A nanobody meets a DUF4364 protein

The starting design was a 125-residue nanobody, modelled against a mostly helical patch on a DUF4364 domain-containing protein from Filifactor alocis. All structures and binding changes here are a model's predictions for each variant, not measurements.

Target: MFDRTAKKLAEEKLYILFVLKNANVSLSKNILTHIFLENELLDFFSLQQYLYELNEDGFIQEMQSSSPARFVITEKGEEVLCFFENQLSFSKREQVLIYLDDKKDSLIKEKEIKATYEKTDDKNYSVCLSMANEDTNIFCLNITVPSVALARTICQNWDESSAEIYTNVVTSLMPNKKQS

Starting nanobody: QVQLVESGGGLVQAGGSLRLACIASGRTSSLFGMAWFRQAPGKEREFVAAIDLFLGALYYGESVKGRFTISRDNAKNTVYLQMNRLKPEDTAVYFCAAIDRVTREYELEENYSFWGQGTQVTVSS

Numbering runs sequentially along each chain, without an antibody scheme. In CDR1, the backbones of S29 and L31 hydrogen-bonded to target K76, while F32 lay against target F59, K76, E79 and V80. In CDR2, F54 nestled among target K13, L14, L17, L54, F59 and V80, with a backbone hydrogen bond to K13, and L55 rested on target A10. Framework R72 formed a salt bridge with target D57. In CDR3, V102 and R104 covered target F83 and F84, and R104 also hydrogen-bonded to the F83 backbone.

Each step made replacements in the template, meaning the best nanobody so far, and was compared with it.

With L31->D + V102->L, predicted binding was severely compromised. L31 had bonded to target K76 through its backbone, and V102 had leaned on target F83 and F84. The variant found no reliable pose, so either the new charge or the longer leucine could have been responsible.

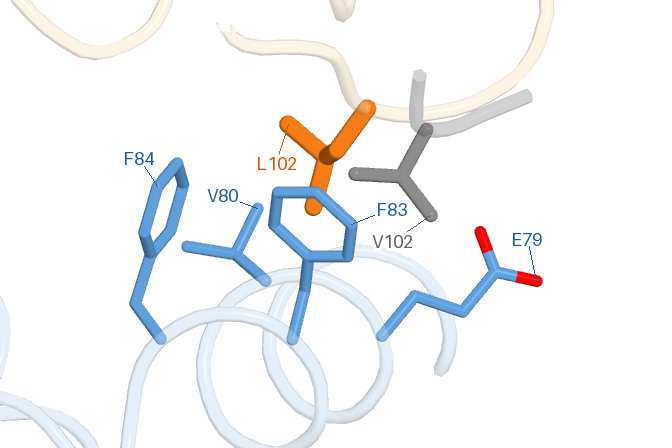
V102->L beside target E79, V80, F83 and F84, with the old side chain gray, the new one orange and target residues blue. These views use one predicted model apiece and draw its polar contacts as dashes; the text goes by what most predictions agree on, which may be fewer bonds.

Honestly, L53->I + F54->H + R104->Q looked like a big step backward in the model. No convincing complex emerged. Histidine put a smaller, more polar ring into the greasy hollow around target L54, F59 and V80, and glutamine shortened the side chain covering target F83 and F84. Both were plausible costs.

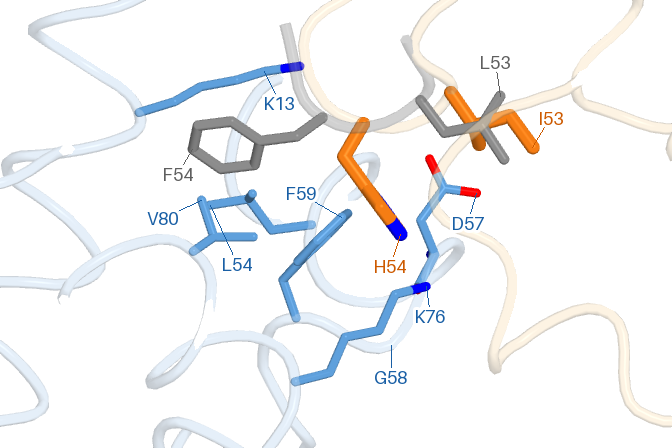
F54->H + L53->I, laid onto the template's pose, near target K13, L54, D57 and F59.

As for F54->I + L55->V + T103->K, the nanobody ended up with far worse predicted binding. Compact, branched side chains replaced the ring in the hollow and the leucine on target A10, while a charge arrived where T103 had grazed target F83. Poorer filling might explain it, but there was no trustworthy pose to inspect.

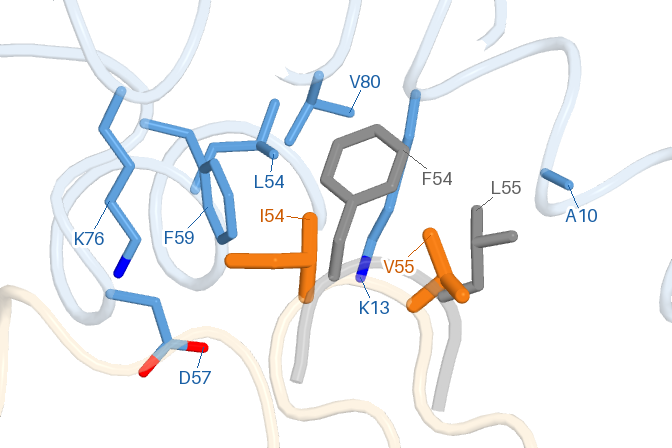
F54->I + L55->V, laid onto the template's pose, near target A10, K13, L54 and F59.

With L53->Y + F54->Y, computed binding came out about equal to the template's. The nanobody shifted. Y53 settled on target D57 and F59, which leucine had only brushed. Y54 kept target F59 and V80 and reached F84, but lost the rest of the hollow and the K13 hydrogen bond. Binder L55 picked up target L14 and F84. Gains and losses apparently cancelled, and the template stayed.

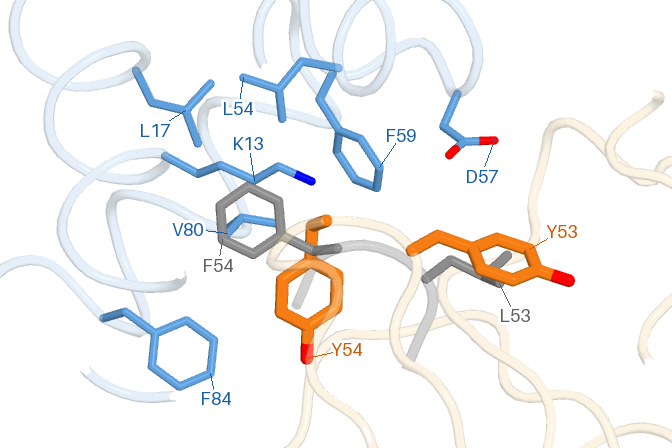
F54->Y + L53->Y among target K13, L17, D57, F59, V80 and F84.

S29->D + L31->D + R104->W: a much worse binder, by prediction. Aspartates near target K76 might sound attractive, but the existing bonds there came from the nanobody's backbone and needed no charge. Tryptophan also brought considerable bulk to target F83 and F84. The model could not place this variant with confidence, leaving the cause open.

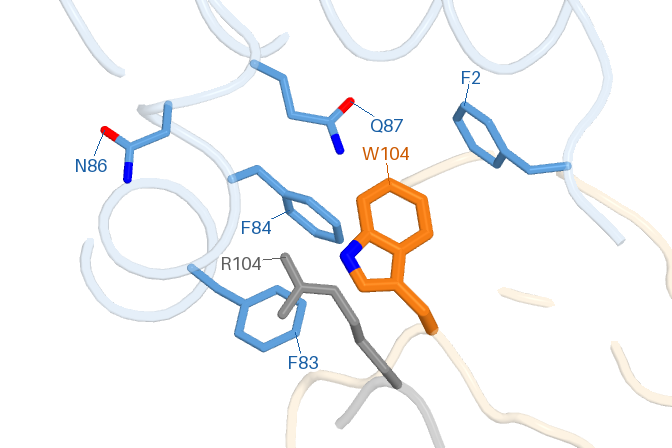
R104->W near target F2, F83, F84, N86 and Q87.

Against the target, S29->T + S30->R + L55->Q performed worse than the template in the model. T29 kept the backbone bond to target K76, R30 only skimmed that lysine, as serine had, and Q55 still touched target A10. The pose moved, though. A polar amide may suit that alanine less well than leucine, but the contacts alone did not explain the decline.

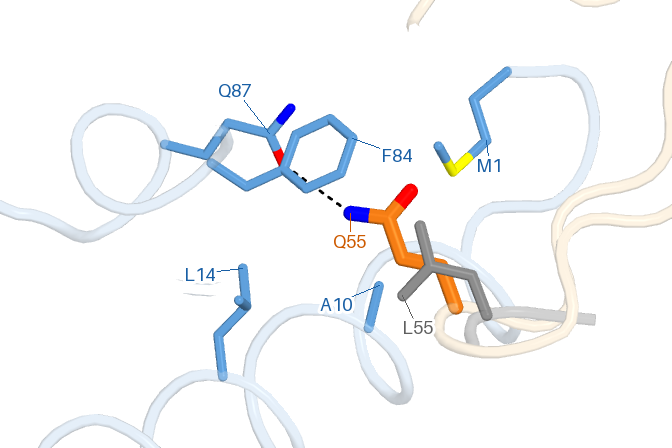
L55->Q near target M1, A10, L14 and F84.

When S30->Q + F54->L + L55->P were made, predicted binding suffered. Q30 stayed peripheral, while L54 in the nanobody lost target L17 and L54 and the bond to K13. P55 left target A10 for F84. In the shifted pose, binder L53 gained target F59, but F32 lost it and R104 lost target F84. Reshaping CDR2 seemed to disturb the other loops too.

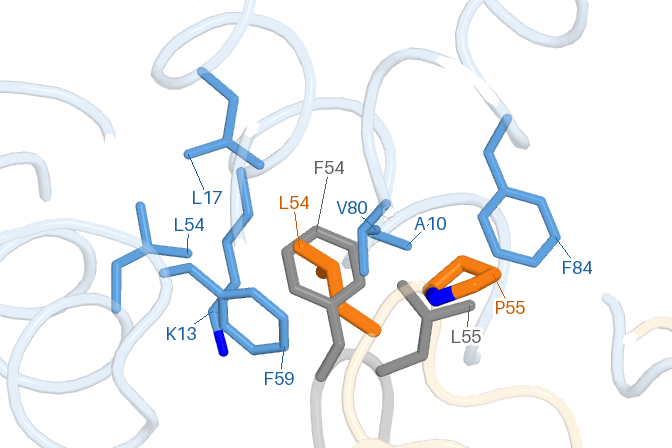
F54->L + L55->P among target A10, K13, L17, F59, V80 and F84.

The S29->N + L53->I + F54->P mutant looked like a major computed setback. It yielded no dependable pose. Proline removed the ring that had filled the hollow and constrained a backbone that had bonded to target K13. That made it a natural suspect, although its companions could not be cleared.

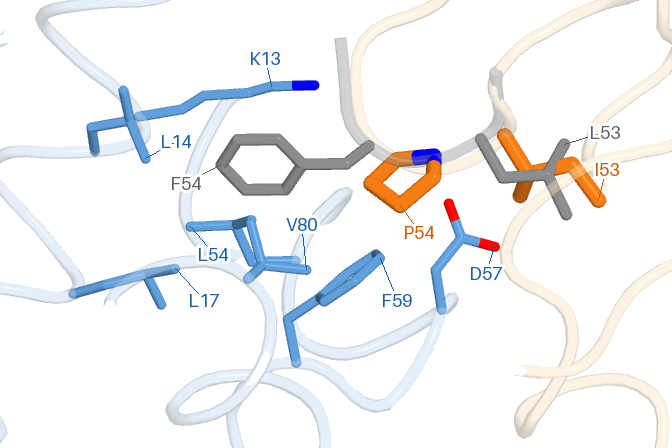
F54->P + L53->I, laid onto the template's pose, near target K13, L14, L17, L54 and F59.

As for S29->R + S30->Y + V102->G, expected binding ended up far worse. Two large side chains, one positive, replaced the serines beside target K76, and glycine removed the group resting on target F83 and F84. Repulsion, crowding or lost packing could each have contributed, but the placement was too uncertain to tell.

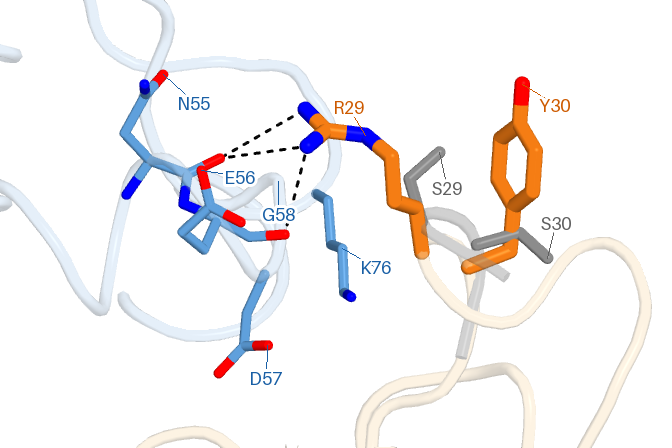
S29->R + S30->Y near target N55, E56, D57 and K76.

With L55->I + V102->Y, modelled binding came out weaker than the template's. I55 kept target A10 and added F2. Y102 kept target F83 and F84, added V80 and made a backbone hydrogen bond to E79. The contacts did not account for the loss, a reminder that touching more need not mean fitting better.

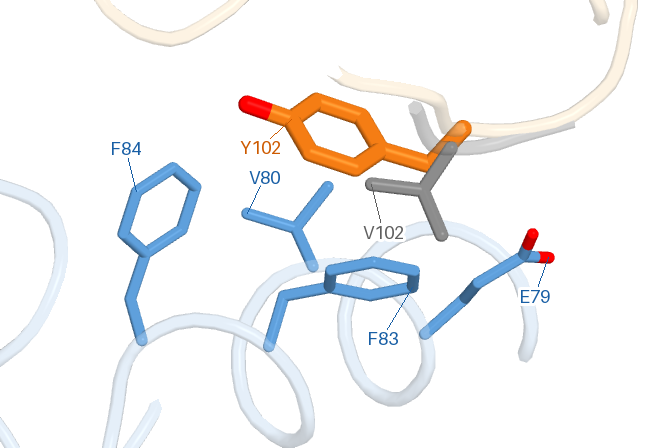
V102->Y beside target E79, V80, F83 and F84.

L53->F + R101->G + R104->L: a better binder, by prediction. F53 only brushed target D57 and F59, as leucine had. G101 lightly touched target E79, where arginine had made no lasting contact. L104 gave up the hydrogen bond to target F83 but still packed on F83 and F84. Leucine plausibly suited those rings, and glycine may have let CDR3 settle, though neither was tested alone. All three replacements entered the template, in which V102 also reached target E79 and V80, and L55 reached target F2 and L9.

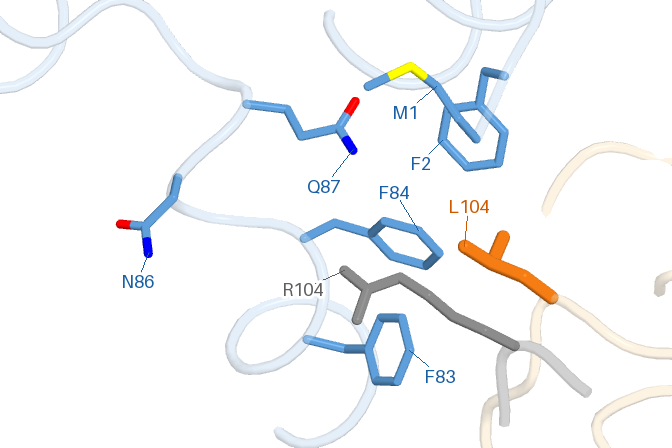
R104->L near target M1, F2, F83 and F84.

Against the target, D100->K + V102->L was predicted to perform worse than this new template. Position 100 stayed clear of the target with either charge. L102 held target V80 and F83 but lost E79 and F84. Valine's compact shape seemed the closer fit, although the charge reversal could have affected the loop indirectly.

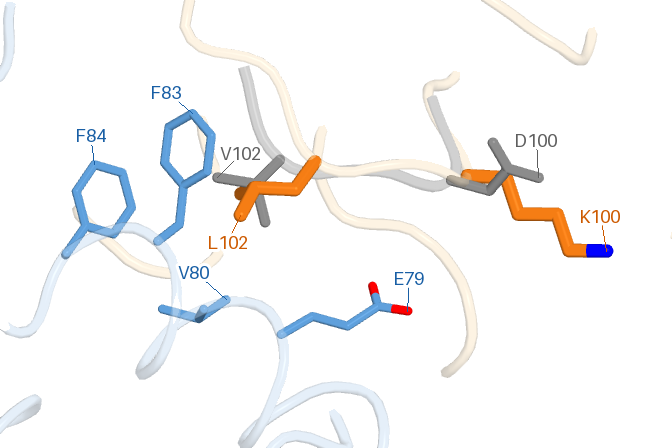
V102->L + D100->K near target E79, V80, F83 and F84.

When F32->W + L55->Q were made, computed binding fell sharply. W32 retained target F59, K76 and V80 but lost E79. Q55 touched only target A10, giving up leucine's contacts with F2 and L9. Glutamine had now appeared there in two poorer variants, suggesting that this nonpolar patch preferred leucine, though the bigger ring at 32 may have shared the blame.

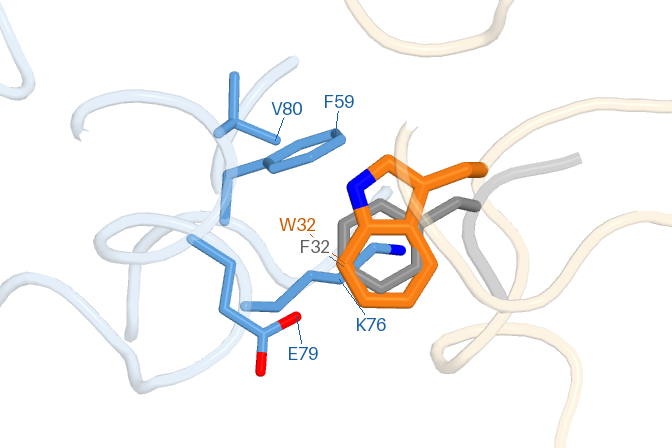
F32->W beside target F59, K76, E79 and V80.

Honestly, D100->E + G101->K looked like a wash in the model. Neither new side chain held on to the target, and glycine's faint contact with target E79 disappeared. Lysine formed no lasting salt bridge with that glutamate. The template was kept, and the tie suggested that glycine was not essential at 101.

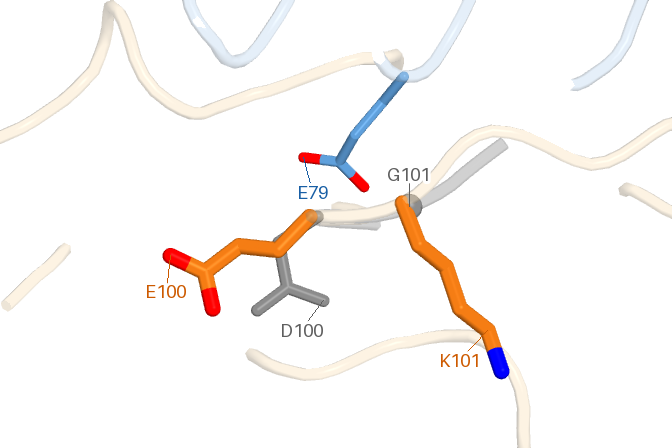
G101->K + D100->E near target E79.

As for L31->H + F54->W, the nanobody ended up with weaker predicted binding. H31 preserved the backbone bond to target K76. W54 kept all of phenylalanine's contacts and added target F84. No lost contact explained the result, so a cramped tryptophan or an unfavorable histidine remained guesses.

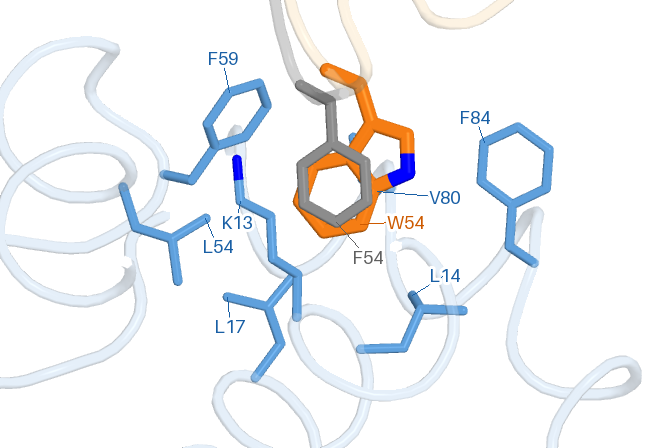
F54->W among target K13, L14, L17, L54, F59, V80 and F84.

With G56->R + S113->A, predicted binding came out stronger than the template's. Glycine had made no steady contact, but R56 lay along target E53 and formed salt bridges with target E56 and D57. Binder F53 now packed on target F59, and L104 gained target F2. Position 113 remained off the interface, so a long, positive side chain meeting an acidic patch was the likelier explanation. Both replacements were carried forward.

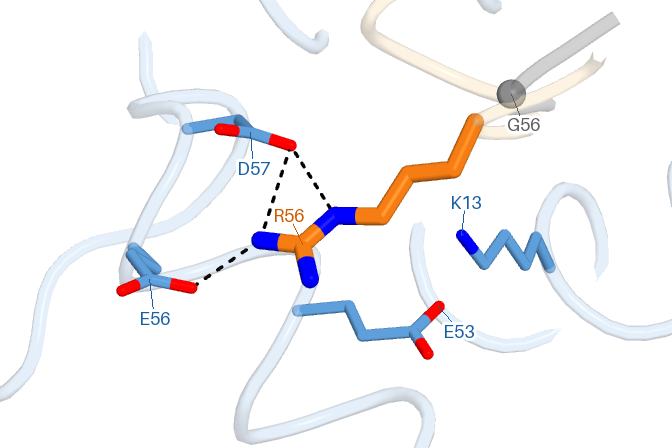
G56->R beside target K13, E53, E56 and D57.

R56->Y + V102->I + L104->F: a far worse binder in the model. Y56 stayed against target E53 but traded the salt bridges for a hydrogen bond to target D57. I102 lost target E79, F104 exchanged target M1 for F83, and binder F53 slipped off target F59. Losing the charge pairing probably mattered, though the bulkier CDR3 residues may have too.

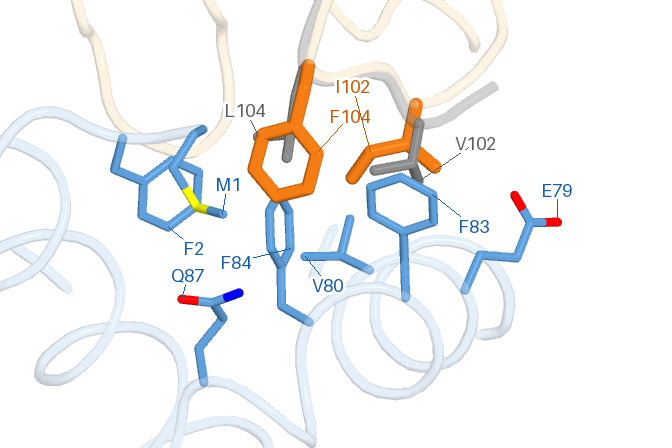
L104->F + V102->I near target M1, F2, E79, V80, F83 and F84.

The best design overall therefore carried L53->F + G56->R + R101->G + R104->L + S113->A. It had a confidently modelled interface and far better predicted binding than the start.

Final nanobody: QVQLVESGGGLVQAGGSLRLACIASGRTSSLFGMAWFRQAPGKEREFVAAIDFFLRALYYGESVKGRFTISRDNAKNTVYLQMNRLKPEDTAVYFCAAIDGVTLEYELEENYAFWGQGTQVTVSS

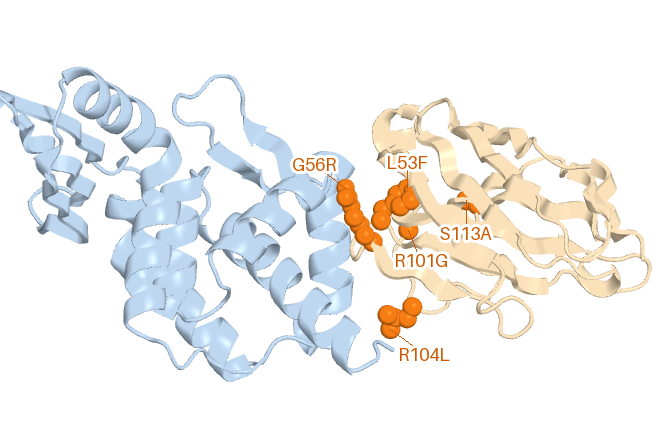
The whole complex, with the target pale blue, the nanobody pale orange and side chains that differ from the start as orange spheres.

For this target, the predictions favor a snug hydrophobic center with positive charge at its acidic edge. In the nanobody, that means F54 in the hollow lined by target L14, L17, L54, F59 and V80, with F32 and F53 also on target F59. It means leucine at 55 for target F2, L9 and A10, compact valine at 102 beside target V80, F83 and F84, and leucine at 104 for target M1, F2 and F84. At the edge, R56 pairs with target E56 and D57, supported by framework R72 on D57 and N74 on E56. The backbone bonds from 29 and 31 to target K76, and from 54 to target K13, appear worth preserving.

The predictions lean against shrinking the ring at 54, tryptophan at 32 or 54, glutamine at 55, aspartate at 31, exchanging valine at 102 and giving up the charge at 56. Every replacement came with others, so these are tendencies rather than isolated effects. Together they favor matching shape and charge over simply adding bulk.